# Reading the interface of a minibinder for ClpP

The target is the proteolytic subunit of a bacterial ATP-dependent Clp protease (ClpP), and the binder is a helical miniprotein of 63 residues.

Target sequence: MYNPTVIDNNGKSERAYDIYSRLLKDRIIFVGTAIDETVANSIIAQLLYLEAEDPEKDIIMYINSPGGSVTDGMAIYDTMNYIKPDVQTVCVGQAASMGAFLLAAGAKGKRFALENSRIMIHQPLISGGLKGQATDISIHANELLKIKDRLAELLAKNTGKTKEQILRDTERDNYLSSEEAVNYGLIDSVFRR

Starting binder sequence: MEYSRADLDLMVRILRRMGFPEIMIRRMREAFREGQEAFKRFLYKNFPNPVLRELERALREAR

The site on the target mixes hydrophobic and charged surfaces. Its strands present Ile28, Ile60, Gln88 and Phe112, and its helical portion supplies Arg22 and Asp26. Loops add a charged cluster (Asp54, Glu56, Lys57 and Asp58), Asp86, the stretch from Lys108 to Lys110, and a tail running from Asp188 through Phe191 to Arg193. The binder meets this site with two segments: residues 18 to 21, where helix 1 ends, and residues 44 to 53, which lead from helix 3 into helix 4.

All structures and outcomes here are computed, and none has been checked by experiment. Each mutant is made from the running best and compared with it.

## 1. Met18Leu + Arg41Thr

Q: What does Met18Leu + Arg41Thr, in binder helices 1 and 3, do to the starting design?

A: It lowers predicted affinity, so the start remains the running best. Met18 forms a backbone hydrogen bond with target Arg192, while Arg41 has no lasting contact. The mutant cannot be placed reliably on the target, which leaves no way to tell which mutation is responsible.

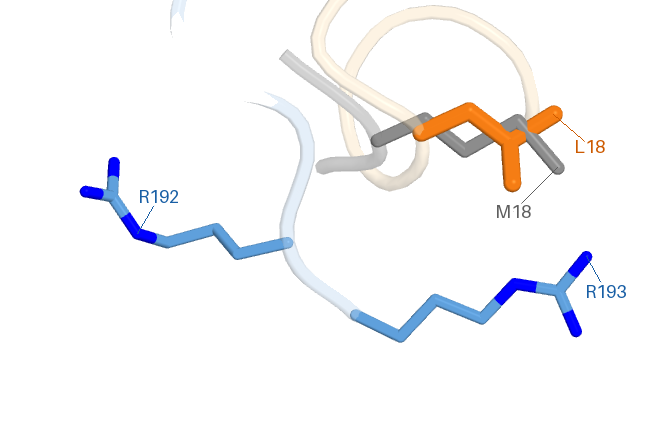
Met18Leu near target Arg192 and Arg193, with the old side chain in gray, the new one in orange and target residues in blue. In every panel, a dashed line is a polar contact in that particular model; the text follows the consensus of the predictions, so the two can differ.

## 2. Phe20Tyr

Q: Does Phe20Tyr, which adds a hydroxyl in the binder's first loop, matter?

A: It is predicted to stabilize the complex and is carried forward. Both rings rest against target Phe112 and Phe191. With tyrosine, binder Pro21 also reaches target Ser189, and binder Met24 meets target Lys110. Tyrosine may preserve the aromatic packing while seating its neighbors more snugly.

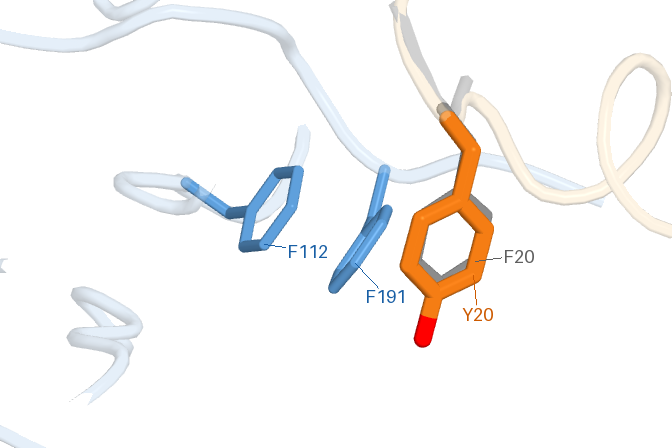
Phe20Tyr beside target Phe112 and Phe191.

## 3. Met18Arg + Tyr44Trp

Q: How does Met18Arg + Tyr44Trp, in helices 1 and 3, fare?

A: Predicted affinity is about the same, and neither mutation is kept. Met18 only grazes the target's tail in the running best, whereas Arg18 makes a backbone hydrogen bond with Arg192. Trp44 keeps the tyrosine's contacts with target Lys57 but trades a hydrogen bond and packing at target Asp54 for packing at Glu56. Binder Met24 leaves target Lys110. The gains and losses may roughly cancel.

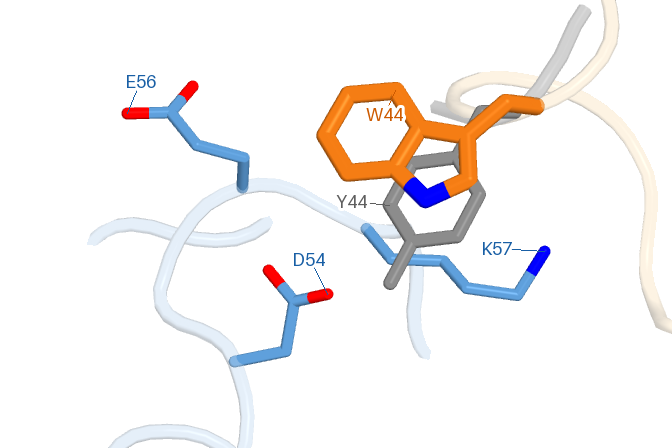
Tyr44Trp with target Asp54, Glu56 and Lys57.

## 4. Met18Arg + Lys45Arg

Q: What about Met18Arg + Lys45Arg, which puts an arginine in each of those helices?

A: The pair is computed to be roughly neutral, and the running best stands. Arg18 again bonds to the backbone of target Arg192. Arg45 retains the backbone hydrogen bond to target Asp58 but lacks the lysine's salt bridges to Asp58 and Asp86. It also avoids a close approach to the positive charge of target Lys110, which may offset that loss.

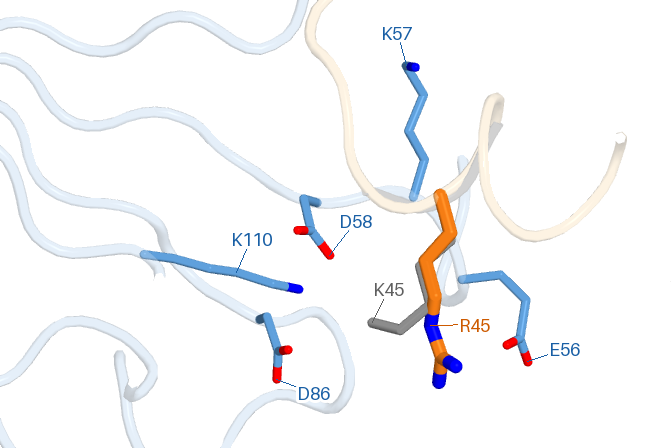
Lys45Arg among target Glu56, Lys57, Asp58, Asp86 and Lys110.

## 5. Tyr44Met + Glu54Asp

Q: What follows from Tyr44Met + Glu54Asp, in binder helices 3 and 4?

A: The mutant is a poorer predicted binder and is set aside. Either acid at binder position 54 forms a salt bridge with target Arg193. Met44, however, keeps only the backbone hydrogen bond to target Lys57, giving up the hydrogen bond to target Asp54 and the packing against both residues. The missing ring is the likelier cause, although it is not tested alone.

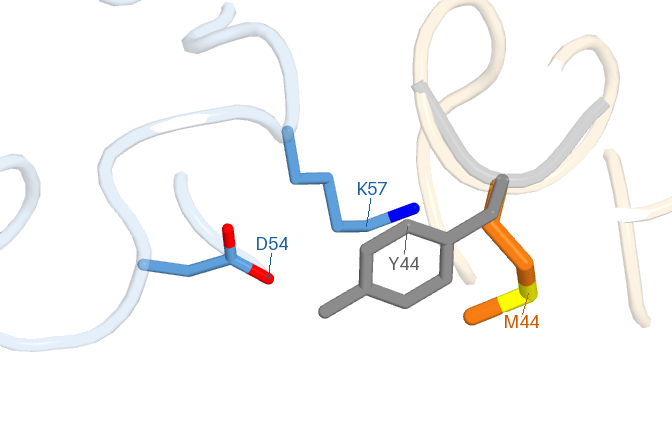
Tyr44Met next to target Asp54 and Lys57.

## 6. Phe47Gln + Arg53His

Q: How does the complex respond to Phe47Gln + Arg53His, in the binder's last loop and helix 4?

A: It is predicted to be strongly destabilized, so both mutations are dropped. His53 loses the arginine's salt bridge to target Asp26, along with its proximity to target Arg22. Gln47 lies against target Lys57 without the backbone hydrogen bond that Phe47 makes.

The changes spread. Binder Tyr20 leaves target Phe191, and binder Tyr44 and Asn49 lose hydrogen bonds to target Lys57 and Asp26, respectively. Binder Met24 gains a contact with target Gly109, while binder Arg57 nears the like-charged target Arg193. This pattern suggests that the whole binder shifts.

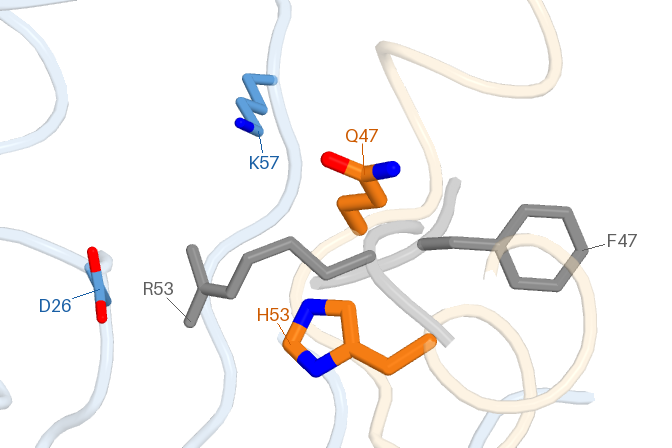
Phe47Gln + Arg53His with target Asp26 and Lys57.

## 7. Arg5Gln + Glu34Ala

Q: What happens when Arg5Gln + Glu34Ala removes a charge from each of helices 1 and 2?

A: Predicted affinity is higher, and this mutant becomes the running best. Neither position holds a contact with the target before or after, so the contacts do not explain the gain.

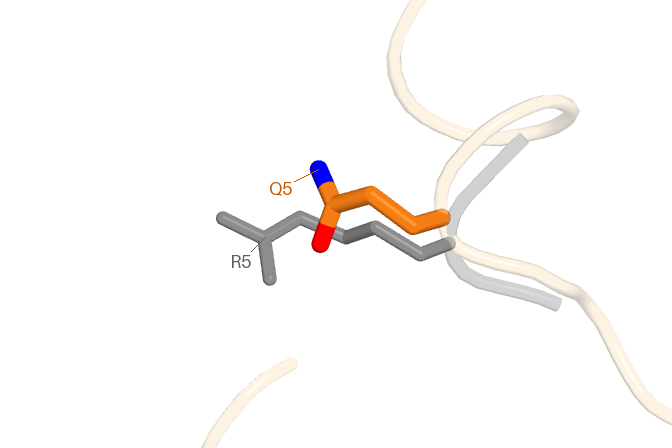
Arg5Gln, with no target residue near enough to draw.

## 8. Tyr20Phe + Pro21Ile

Q: What is the effect of Tyr20Phe + Pro21Ile in the first loop?

A: By the model, the mutant is far less likely to bind, and it is discarded. In the running best, Tyr20 and Pro21 together cover target Phe112, Ser189 and Phe191, but the mutant has no dependable bound position. Mutant 2 suggests that returning to phenylalanine costs something. Since the start docks with Phe20, though, losing the rigid proline probably adds to the damage.

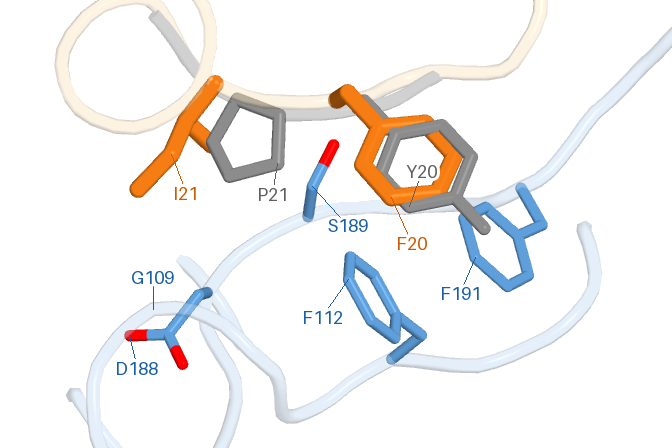
Tyr20Phe + Pro21Ile facing target Phe112, Ser189 and Phe191.

## 9. Gly19Ile + Tyr44Arg

Q: Where does Gly19Ile + Tyr44Arg, in the first loop and helix 3, leave the design?

A: The pair is computed to be highly unfavorable and is not kept. Gly19 normally makes a backbone hydrogen bond to target Ser189, and Tyr44 engages target Asp54 and Lys57. No trustworthy complex emerges for the mutant. A branched side chain may not fit where glycine sits, and arginine may be repelled by target Lys57, but the two effects cannot be separated.

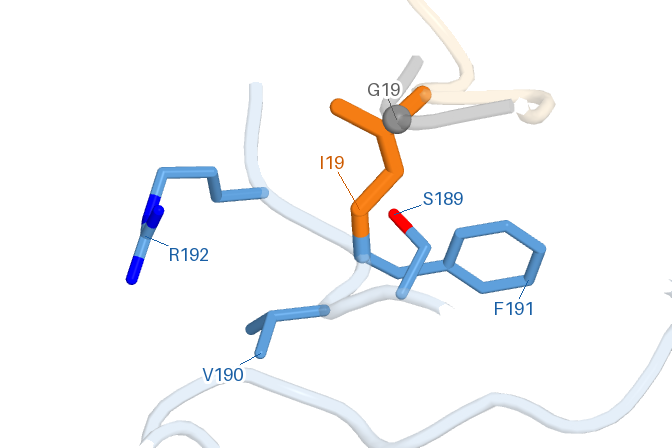
Gly19Ile alongside target Ser189, Val190, Phe191 and Arg192.

## 10. Arg17Glu + Asn49Asp

Q: What comes of Arg17Glu + Asn49Asp, which adds acids to helices 1 and 4?

A: Predicted affinity hardly moves, and the running best is unchanged. Position 17 only brushes target Arg192 and Arg193 with either side chain. Asp49 gains a salt bridge to target Lys57, but it replaces the asparagine's hydrogen bond to target Asp26 with a meeting of two negative charges. That looks like an even trade.

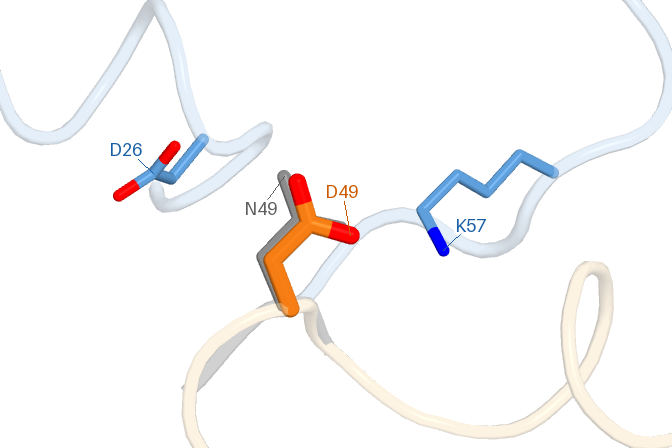
Asn49Asp with target Asp26 and Lys57.

## 11. Lys45Val + Asn46Met

Q: How does Lys45Val + Asn46Met, which makes the end of helix 3 more hydrophobic, turn out?

A: It gives a much poorer predicted binder and is left behind. The backbone hydrogen bonds to target Asp58 and Gln88 survive. Val45, however, cannot form the salt bridges to target Asp58 and Asp86, and Met46 merely leans on target Lys110 where Asn46 makes a hydrogen bond. A new salt bridge from binder Arg41 to target Glu56 and packing of binder Pro50 against target Asp26 do not compensate. This charged patch seems to prefer polar partners.

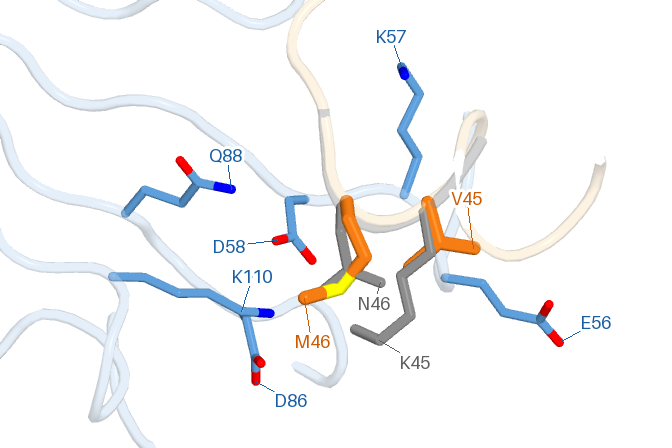
Lys45Val + Asn46Met near target Asp58, Asp86, Gln88 and Lys110.

## 12. Arg17Glu + Phe47Ile

Q: What does Arg17Glu + Phe47Ile, in helix 1 and the last loop, bring?

A: Predicted affinity is much higher, and both mutations join the running best. Glu17 stays at the fringe of target Arg192 and Arg193, and Ile47 keeps the backbone hydrogen bond to target Lys57. Binder Asn49 gains a hydrogen bond to that lysine, a modest change for so large an effect.

Glutamate may suit the positive tail, and isoleucine may settle the loop. Arg17Glu also appears in the neutral mutant 10, which hints at a role for Ile47, but neither mutation is isolated.

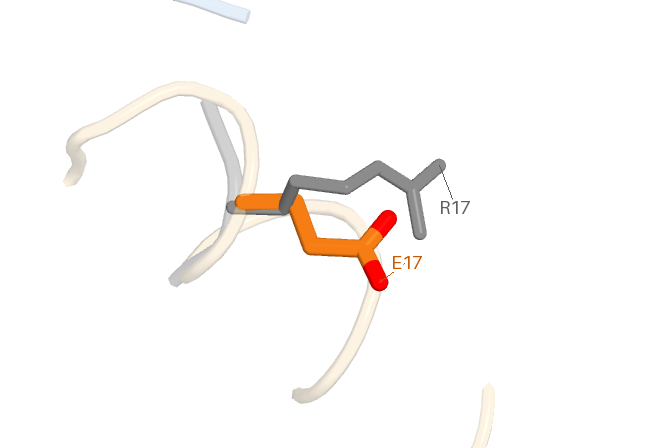
Arg17Glu, with no target residue within drawing range.

## 13. Pro50Asn + Leu52Phe

Q: What does the model make of Pro50Asn + Leu52Phe, early in helix 4?

A: It rates the mutant about as likely to bind, so the running best stays. Pro50 sits against target Asp26 and Ile28, and Leu52 skims target Lys57. Neither replacement keeps a stable contact, which suggests that these contacts contribute little.

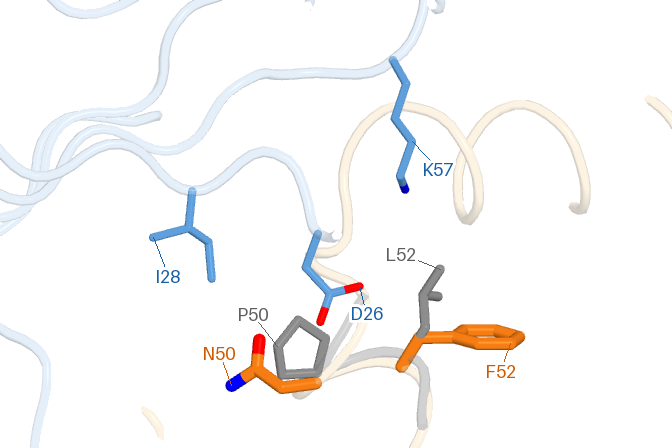
Pro50Asn + Leu52Phe with target Asp26, Ile28 and Lys57.

## 14. Arg27Tyr + Leu52Pro

Q: And Arg27Tyr + Leu52Pro, in helices 2 and 4?

A: This pair is predicted to destabilize the complex greatly and is rejected. The mutated positions lose only glancing contacts, with target Lys108 and Lys57. More tellingly, binder Asn49 loses its hydrogen bond to target Lys57, and binder Arg53 its salt bridge to target Asp26. Proline lacks the backbone NH that a helix uses for hydrogen bonding, so it plausibly distorts helix 4, though Tyr27 may contribute.

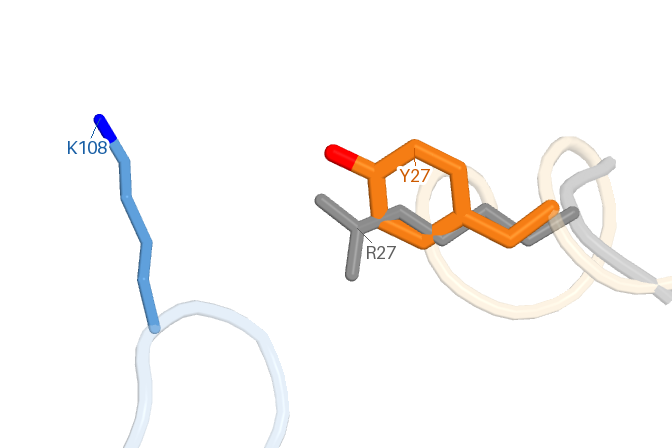
Arg27Tyr near target Lys108.

## 15. Lys45Trp

Q: What does Lys45Trp do on its own in helix 3?

A: It is computed to be very unfavorable, and lysine stays. Trp45 keeps the backbone bond to target Asp58 and lies against Glu56, but the salt bridges to Asp58 and Asp86 vanish. Binder Tyr44 also stops packing against target Asp54. Because arginine loses the same bridges in the neutral mutant 4, the cost may come from removing the positive charge altogether, or from disturbing Tyr44.

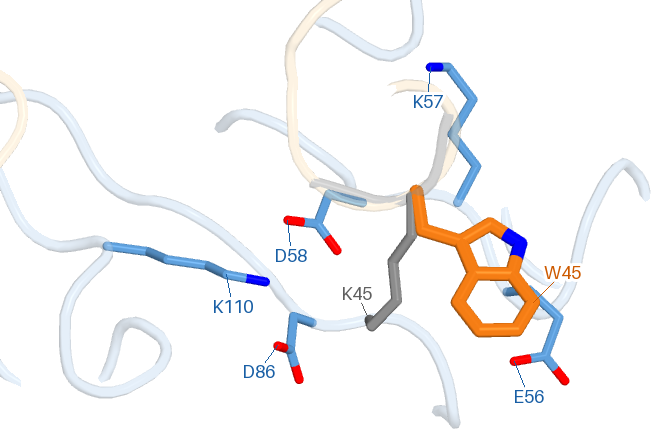
Lys45Trp among target Glu56, Lys57, Asp58, Asp86 and Lys110.

## 16. Ile47Tyr

Q: How does Ile47Tyr, in the last loop, compare?

A: Predicted affinity is lower, so isoleucine is retained. The backbone hydrogen bond to target Lys57 persists, while binder Met24 loses touch with target Lys110. A large ring at position 47 may alter how the binder sits, although the local contacts do not show how.

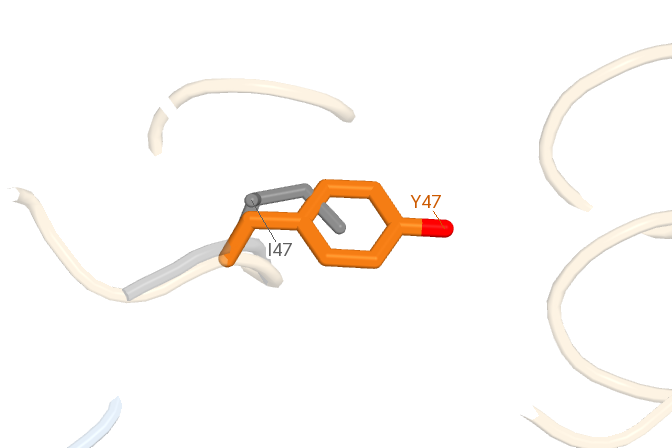
Ile47Tyr, with no target residue close enough to show.

## What the target wants from a binder

The overall best is mutant 12, with this sequence: MEYSQADLDLMVRILREMGYPEIMIRRMREAFRAGQEAFKRFLYKNIPNPVLRELERALREAR

It carries Arg5Gln + Arg17Glu + Phe20Tyr + Glu34Ala + Phe47Ile. It is a far better predicted binder than the start, and its interface is modelled with confidence.

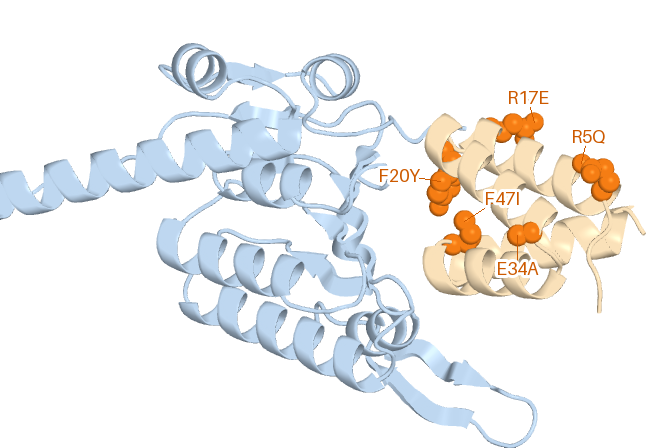
The final complex, with the target in pale blue, the binder in pale orange and the side chains that differ from the start as orange spheres.

In the binder's first loop, the predictions favor Gly19, Tyr20 and Pro21 against target Ser189, Phe112 and Phe191. In helix 3, they favor an aromatic residue at 44 beside target Lys57, a positive one at 45 near target Asp58 and Asp86, and probably a polar one at 46 for target Lys110. Isoleucine is preferred to tyrosine at 47. In helix 4, the best design uses Asn49 to bridge target Asp26 and Lys57, and Arg53 to pair with Asp26.

The predictions disfavor hydrophobic residues at binder position 45, loss of the ring at 44, bulky replacements for Gly19 or Pro21, glutamine at 47 together with histidine at 53, and proline at 52. Most of these warnings come from paired mutations, so they are less certain than the single-mutation results at positions 20, 45 and 47.